# Fitting an antibody to a DUF6894 family protein

How do you grip a surface that asks for several kinds of chemistry at once? Our target, a DUF6894 family protein from Methylobacterium, offers exposed strand backbone, a greasy patch beside a helix, and charges of both signs. A binder must cover the grease without leaving polar groups stranded.

Here is the target: MPRYFFHFRDDHGSLGHVDTVLPDSGAARLAAIKMMGKVLSGEAEKMTLSEMWHLEVVDGAEAPVFALQIHSTSTGRNRRLAN

And here is our starting antibody Fv: VH: QVQLVQSGAEVKKPGSSVKVSCKASGGSIYLFTVGWVRQAPGQGLEWVGSVAPLLEKSNYARKFQGRVTITADKSSNIAYMELTSLRFEDTAVYYCARTPPPRYRSGPRRASDGMDVWGQGTTVTVSS VL: QSALTQPPSASGSPGQSVTISCTGTYNNIGGYNSVSWYQQHAGKVPKLMIFEDNARPSGVPDRFSGSKSGNTASLTVSGLQAEDEADYYCSSFDDSSLAWVFGGGTKLTVL

Structure prediction before any mutation:
């Protein structure tokens, strides 16, 4: 069973990283989608501090397998954090 | 920065079970893979297993398969390793540790391996 | 027996260089496996010195370097200092057993 590495980050840095063995890249893609759902619901306060998030999946040879990007768009000045 | 603090030393009889805890501070235990490594007296390092909490997946070394359960609890921020049917040779210091985040750069992405943050260790002594 | 073979001991005088070998197989070193190295002083927790074959964590001096060729990884300690006296372990993930494996350790003595 190949090893897959899951890394999610925002525009401020790494938020989390996990790895496991899975049967194939289809299983890794499904796991990544489920993982992002858990991150969205479980880390919502952190996610309000950024406008872009990445989930990236690579295999043991560091070959890209799957990626998700989530963008949020705010209007006006209320999106900015204190200077 | 993440710190890992483990539960205290335990003395157990053969055939019993032990559950070691590993509490994270400065980060969420749920967001990274937690590994468990043991070291018997005067001996080298030996991997026991790991848990990837966001993936709900655990991997165990073959020699521990069927006797070990590694879990993580998001609400308490604690990972656990439970080892059952204890034997004299299970006497060791048990460490929890995490893998470093992948180094991101413009070239090919890197899979990150190793264990950069370690708990202080928990001595488990199995004696009659 | 360890899946990764290290010499049980190594030594050098202050200022010299010492190389510690770690030999395995295609399935644990020679493929796309990442090798890491740990330093452990007596009575202390292990400390990561090298990961991803040749990368140093922040705070590890550049006199520690790692390399890999074929099924053998190497840790080189240059400019040897008294505080380098410790046990050193290599580690990698073995693709056949689906497990992390460690070398048996090398006791480095500074003469």
């Amino acid at each position: 069973m190949p090893r897959y590495f899951f890394h999610f980050r925002d525009d401020h840095g790494s938020l989390g990283h996990v790895d496991t063995v899975l049967p194939d890249s289809g299983a890794a893609r499904l796991a990544a989608i489920k993982m992002m759902g858990k991150v969205l619901s479980g880390e919502a306060e952190k996610m309000t501090l950024s406008e872009m998030w990445h989930l990236e999946v690579v295999d043991g040879a560091e070959a890209p397998v799957f990626a998700l990007q989530i963008h949020s768009t705010s209007t006006g000045r209320n999106r900015r954090l204190a200077n | 920065q993440v710190q890992l603090v483990q539960s205290g030393a335990e003395v157990k009889k053969p055939g019993s079970s032990v559950k070691v805890s590993c509490k994270a501070s400065g980060g969420s235990i749920y967001l990274f893979t937690v590994g468990w490594v043991r070291q018997a007296p005067g001996q080298g390092l030996e991997w026991v297993g790991s848990v990837a909490p966001l993936l709900e997946k655990s991997n165990y070394a073959r020699k521990f398969q069927g006797r070990v359960t590694i879990t993580a609890d998001k609400s308490s921020n604690i990972a656990y390793m439970e080892l059952t049917s204890l034997r004299f040779e299970d006497t060791a210091v048990y460490y929890c540790a995490r893998t470093p985040p992948p180094r991101y750069r413009s070239g090919p992405r890197r899979a990150s391996d190793g264990m950069d943050v370690w708990g202080q260790g928990t001595t488990v002594t199995v004696s009659s | 027996q360890s899946a990764l073979t290290q010499p049980p001991s190594a030594s050098g005088s202050p200022g010299q260089s010492v190389t510690i070998s770690c030999t395995g197989t295609y399935n644990n070193i020679g493929g796309y496996n990442s090798v890491s190295w740990y330093q452990q002083h007596a009575g202390k927790v292990p400390k990561l010195m090298i990961f991803e074959d040749n990368a140093r964590p922040s705070g590890v001096p550049d006199r520690f370097s790692g390399s890999k060729s074929g099924n053998t990884a190497s840790l080189t300690v240059s400019g040897l200092q008294a505080e380098d006296e410790a046990d050193y372990y290599c580690s990698s993930f073995d693709d056949s057993s689906l497990a992390w494996v460690f070398g048996g350790g090398t006791k480095l003595t500074v003469l």

All the structures and binding effects here are predicted, not measured. Numbering runs sequentially along each chain. In each round, a script edits the best design so far, which we call the parent.

At the outset, heavy-chain Leu31 and Thr33 pair with the backbone of the target's His17. The heavy-chain loop CDR-H2 covers the greasy patch, while CDR-H3 and the light chain reach across the strands.

## Round 1: heavy-chain threonine 99 to histidine

This CDR-H3 edit scores above the parent, and we keep it. Threonine hydrogen-bonds to the target's His17 through both backbone and side chain. Histidine keeps the backbone bond and reaches the target's Asp19, plausibly because its longer side chain makes a good donor to a carboxylate. Elsewhere, heavy-chain Asn59 and light-chain Asn33 gain hydrogen bonds to the target's Thr20 and Arg3, respectively.

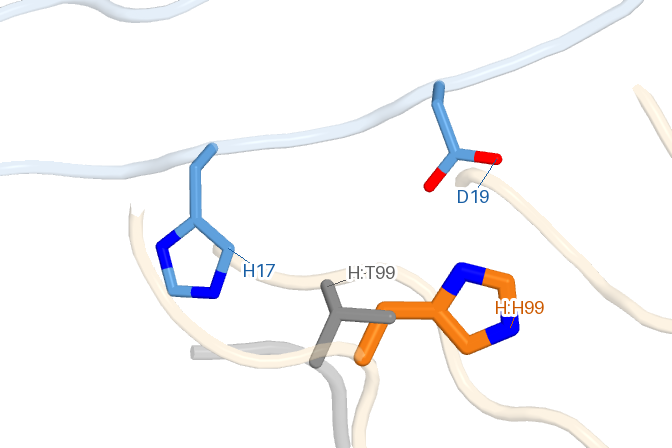
Heavy-chain threonine 99 to histidine, with the old side chain gray, the new one orange, and the target's His17 and Asp19 blue. Only one of the repeated predictions is pictured each time, with dashes for its possible hydrogen bonds; the text counts only contacts that most of the models share.

## Round 2: heavy-chain phenylalanine 32 to histidine and serine 112 to asparagine

The pair scores far below the parent. In CDR-H1, phenylalanine rests against the target's His17, whereas histidine only grazes that strand. In CDR-H3, serine has no steady partner, and asparagine merely brushes the target's Phe5. Heavy-chain Thr33 also loses hold of the target's Asp19. We can't yet apportion the blame.

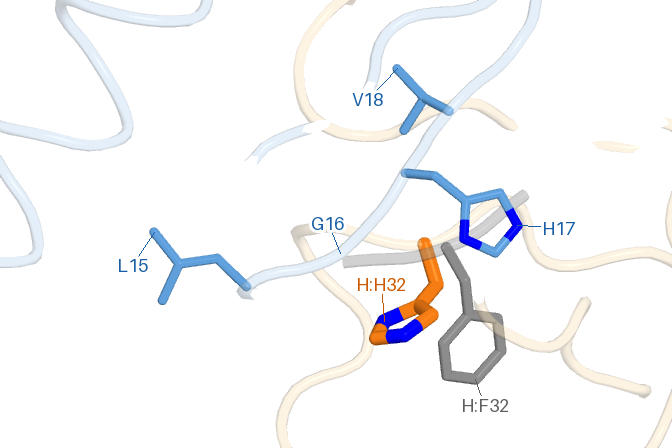
Heavy-chain phenylalanine 32 to histidine, beside the target's Leu15, Gly16, His17 and Val18.

## Round 3: heavy-chain phenylalanine 32 to histidine

On its own, this edit also scores far below the parent. Packing on the target's His17 fades, and heavy-chain His99 loses its backbone bond to that residue. The smaller, more polar ring seems to support the strand pairing less well in this parent.

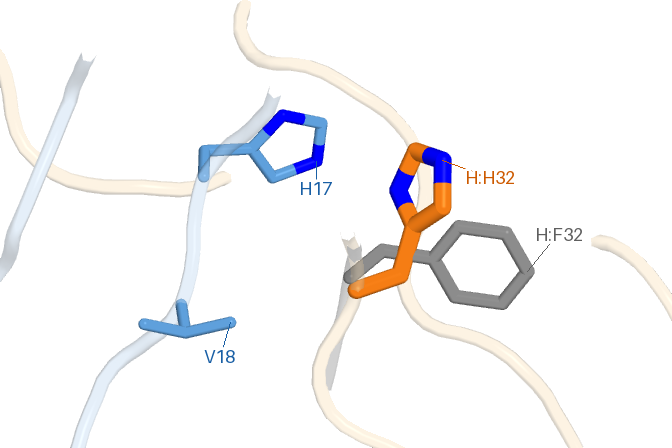
Heavy-chain phenylalanine 32 to histidine, near the target's His17 and Val18.

## Round 4: heavy-chain phenylalanine 32 to histidine and arginine 109 to proline

Together these score below the parent, though not drastically. Heavy-chain His32 again makes only glancing contact. But in CDR-H3, where arginine skims the target's Val58 and Glu62, proline settles against its His7, Glu56 and Val58. Compared with the previous round, that compact ring appears to recover some ground.

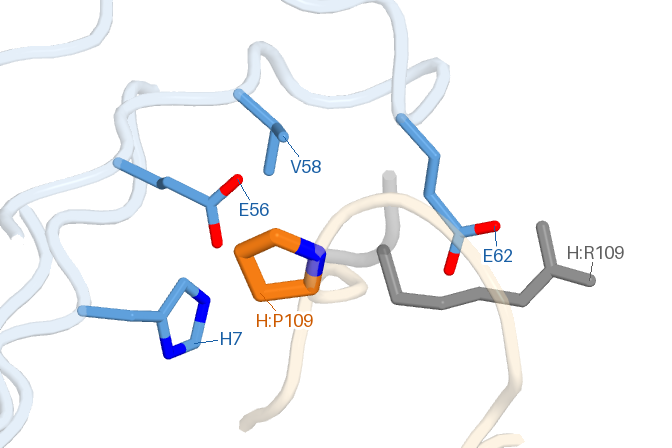
Heavy-chain arginine 109 to proline, with the target's His7, Glu56, Val58 and Glu62.

## Round 5: heavy-chain serine 112 to asparagine

Alone, the asparagine scores far below the parent. It replaces an unpartnered serine and hardly reaches the target's His17. Meanwhile, heavy-chain Thr33 loses a hydrogen bond to the target's Asp19, and heavy-chain Arg110 stops packing on its Glu62. The cost may be indirect, through the shape of the loop.

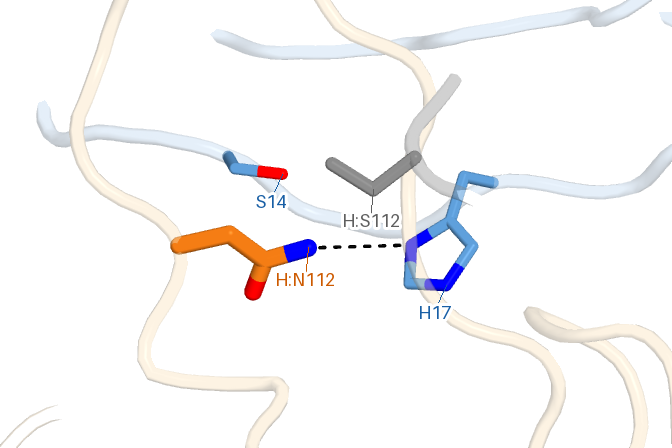
Heavy-chain serine 112 to asparagine, with the old binder laid onto the new pose near the target's Ser14 and His17.

## Round 6: heavy-chain serine 112 to asparagine and light-chain serine 97 to threonine

With this CDR-L3 edit added, we again score far below the parent. Neither position has a steady partner before or after. Heavy-chain Leu55 slips off the target's Ala31, but the contacts hardly explain so large a drop.

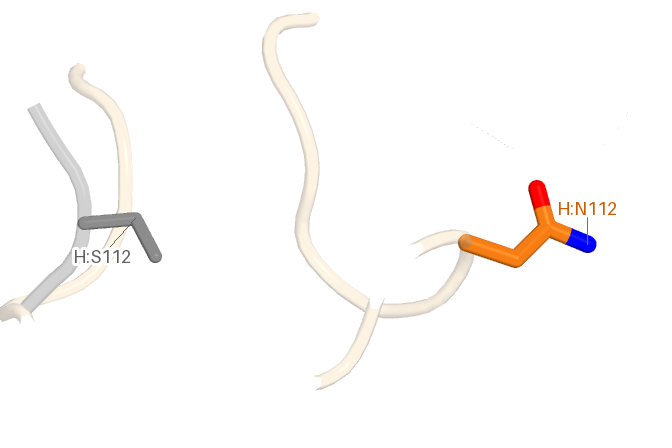
Heavy-chain serine 112 to asparagine, with the old binder laid onto the new pose and no target residue close enough to draw.

## Round 7: heavy-chain serine 106 to glycine

This one scores level with the parent, which stays. Neither residue engages the target from this part of CDR-H3, so the hydroxyl looks dispensable.

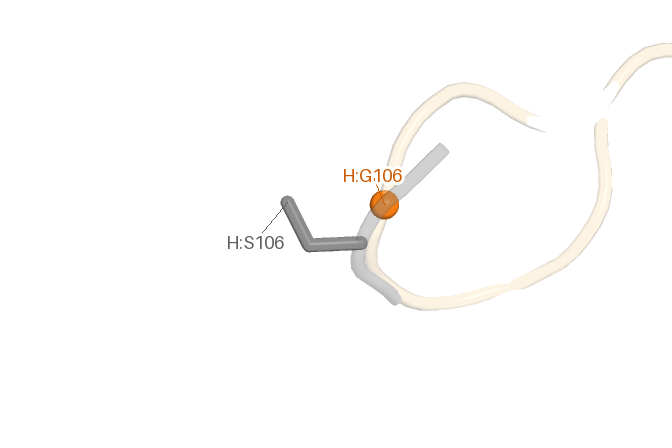
Heavy-chain serine 106 to glycine, with no target residue close enough to draw.

## Round 8: heavy-chain proline 108 to arginine, arginine 109 to proline and serine 112 to asparagine

The trio scores above the parent, and all three edits go forward. Arginine takes over proline's packing on the target's Pro64. The new proline, one place along, packs on the target's His7 and Glu56, which the old arginine did not. The asparagine just brushes its Phe5. Nearby, heavy-chain Tyr104 gains a hydrogen bond to the target's Arg9.

Notice that the asparagine, so costly alone, is now part of an improvement. Shifting the proline may reshape the loop to accommodate it, but no single edit can claim the gain.

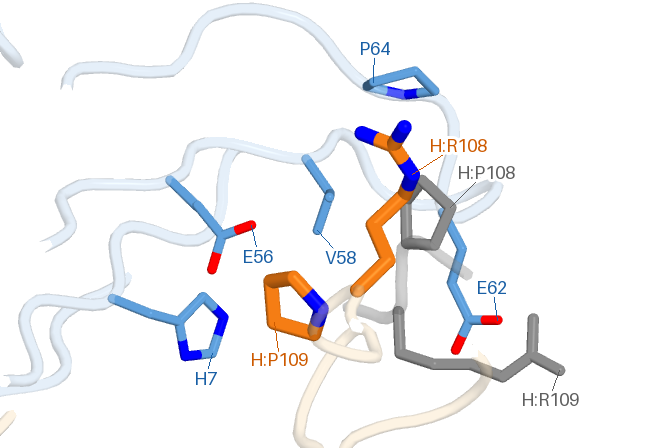
Heavy-chain proline 108 to arginine and arginine 109 to proline, with the target's His7, Glu56, Val58, Glu62 and Pro64.

## Round 9: heavy-chain phenylalanine 32 to tyrosine and light-chain phenylalanine 93 to tyrosine

These added hydroxyls score below the parent. The heavy-chain ring still packs on the target's His17. The light-chain ring, in CDR-L3, keeps the target's Arg3 but loses its Val21. A polar tip may sit poorly beside that valine, although this round doesn't separate the edits.

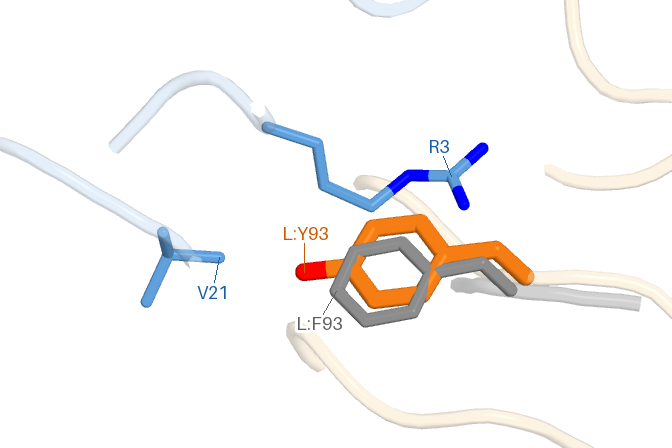
Light-chain phenylalanine 93 to tyrosine, beside the target's Arg3 and Val21.

## Round 10: heavy-chain proline 100 to alanine and light-chain tryptophan 100 to proline

This combination scores above the parent and replaces it. In CDR-H3, alanine grazes the target's His17 just as proline does. In CDR-L3, tryptophan's faint contact with the target's Arg3 disappears. Heavy-chain Pro109 gains packing on the target's Val58, so perhaps the loops settle better, but the edited residues' own contacts don't explain the gain.

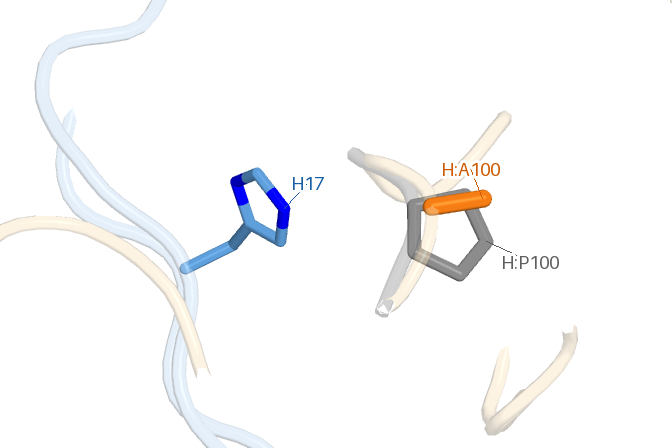
Heavy-chain proline 100 to alanine, near the target's His17.

## Round 11: heavy-chain serine 28 to threonine

The extra methyl group scores about even with the parent, and we leave it behind. Neither side chain at this CDR-H1 position makes steady contact with the target.

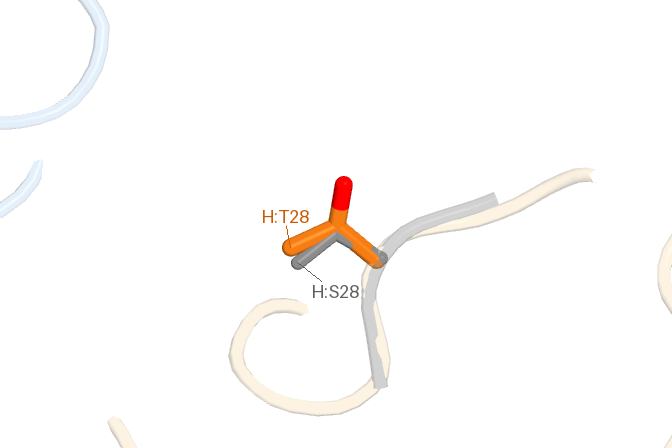
Heavy-chain serine 28 to threonine, with no target residue near enough to show.

## Round 12: heavy-chain serine 28 to threonine and phenylalanine 32 to histidine

The pair scores neither above nor below the parent, so it is not kept. Threonine now skims the target's Glu43 and Lys46, and the ring shifts its packing from the target's His17 to Gly16. Heavy-chain Thr33 loses contacts with the target's Asp19, while heavy-chain Tyr30 and Leu54 gain others. The histidine's earlier penalty apparently depends on its surroundings.

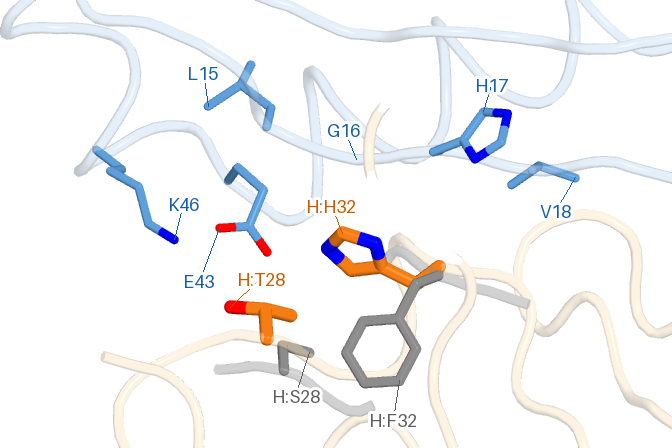
Heavy-chain serine 28 to threonine and phenylalanine 32 to histidine, with the target's Leu15 through Val18, Glu43 and Lys46.

## Round 13: heavy-chain phenylalanine 32 to histidine and light-chain tyrosine 32 to glycine

We score about the same as the parent, which stands. Histidine now keeps the packing on the target's His17 and adds its Gly16. In CDR-L1, glycine gives up tyrosine's contact with the target's Ala61. That contact may be expendable, or gains elsewhere may mask its loss.

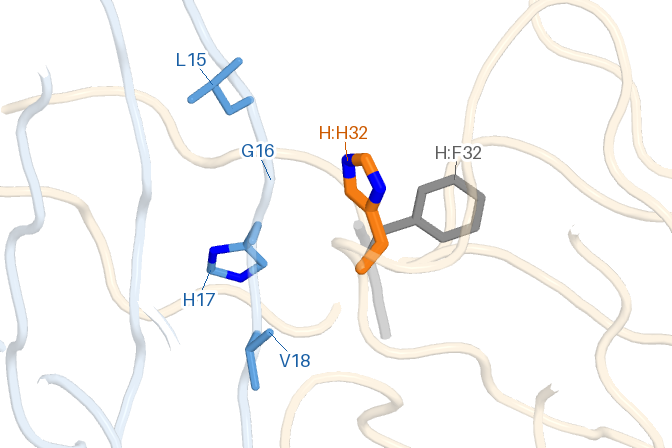
Heavy-chain phenylalanine 32 to histidine, alongside the target's Leu15, Gly16, His17 and Val18.

## Round 14: heavy-chain alanine 52 to proline, leucine 55 to valine and glycine 107 to phenylalanine

This set scores far below the parent. In CDR-H2, proline retains alanine's contact with the target's Val18. Leucine spans the target's Phe6, Val18, Thr20, Ala31 and Met35, while the shorter valine reaches only Thr20 and Met35. In CDR-H3, phenylalanine, like glycine, scarcely meets the target's Glu56. An underfilled greasy patch is a plausible cause, though the valine is never tested alone.

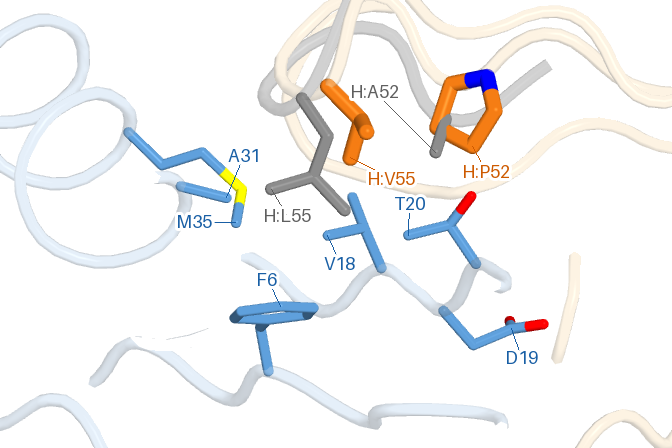
Heavy-chain alanine 52 to proline and leucine 55 to valine, with the target's Phe6, Val18, Asp19, Thr20, Ala31 and Met35.

## Round 15: heavy-chain isoleucine 29 to leucine

This CDR-H1 swap scores on a par with the parent and is set aside. Neither isomer has a steady target contact. Heavy-chain Tyr30 picks up the target's Glu43 as heavy-chain Thr33 loosens from its Asp19, and these shifts may cancel.

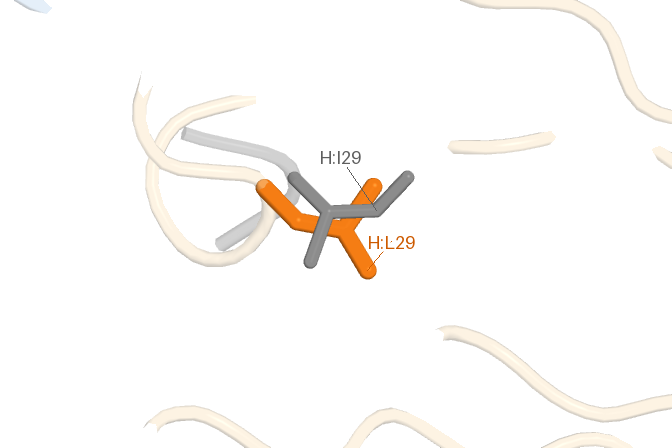
Heavy-chain isoleucine 29 to leucine, with no target residue within drawing range.

## The resulting design

Our best design carries the edits of rounds 1, 8 and 10. It scores far above the start, and its interface is predicted with confidence.

Its sequence is: VH: QVQLVQSGAEVKKPGSSVKVSCKASGGSIYLFTVGWVRQAPGQGLEWVGSVAPLLEKSNYARKFQGRVTITADKSSNIAYMELTSLRFEDTAVYYCARHAPPRYRSGRPRANDGMDVWGQGTTVTVSS VL: QSALTQPPSASGSPGQSVTISCTGTYNNIGGYNSVSWYQQHAGKVPKLMIFEDNARPSGVPDRFSGSKSGNTASLTVSGLQAEDEADYYCSSFDDSSLAPVFGGGTKLTVL

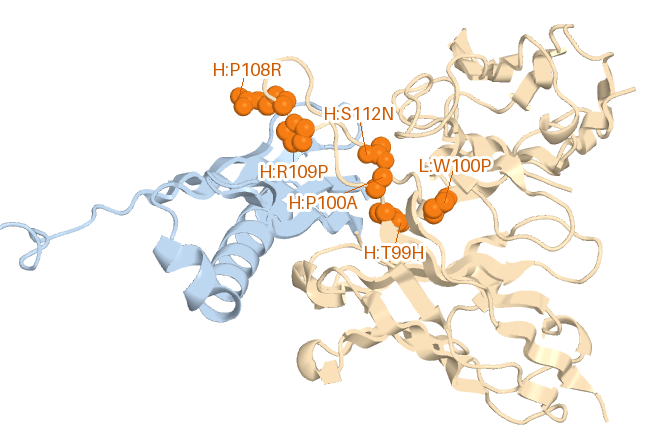
The whole final complex, with the target pale blue, the binder pale orange and the side chains that differ from the start as orange spheres.

## What this target wants

The predictions favor backbone pairing with the target's His17 through heavy-chain Leu31, Thr33 and His99, with that histidine also hydrogen-bonding to the target's Asp19. Phenylalanine is the dependable ring at heavy-chain 32; histidine matches it only in a later parent, with companion edits.

For the greasy patch around the target's Val18, Met35 and Val39, the models favor keeping heavy-chain Leu54 and Leu55, with light-chain Phe93 covering its Val21. Heavy-chain Pro109 suits the target's His7, Glu56 and Val58, and heavy-chain Tyr104 supplies hydrogen bonds nearby. Heavy-chain Glu56, Arg110 and Asp113 offer opposite charges to the target's Lys38, Glu62 and Arg3, respectively, though no edit tests them.

The predictions argue against heavy-chain Asn112 without its accompanying loop edits. More tentatively, they discourage shortening heavy-chain Leu55 or adding hydroxyls to heavy-chain Phe32 and light-chain Phe93 together. Above all, they favor judging each side chain within its loop, because the same edit can fare very differently in new company.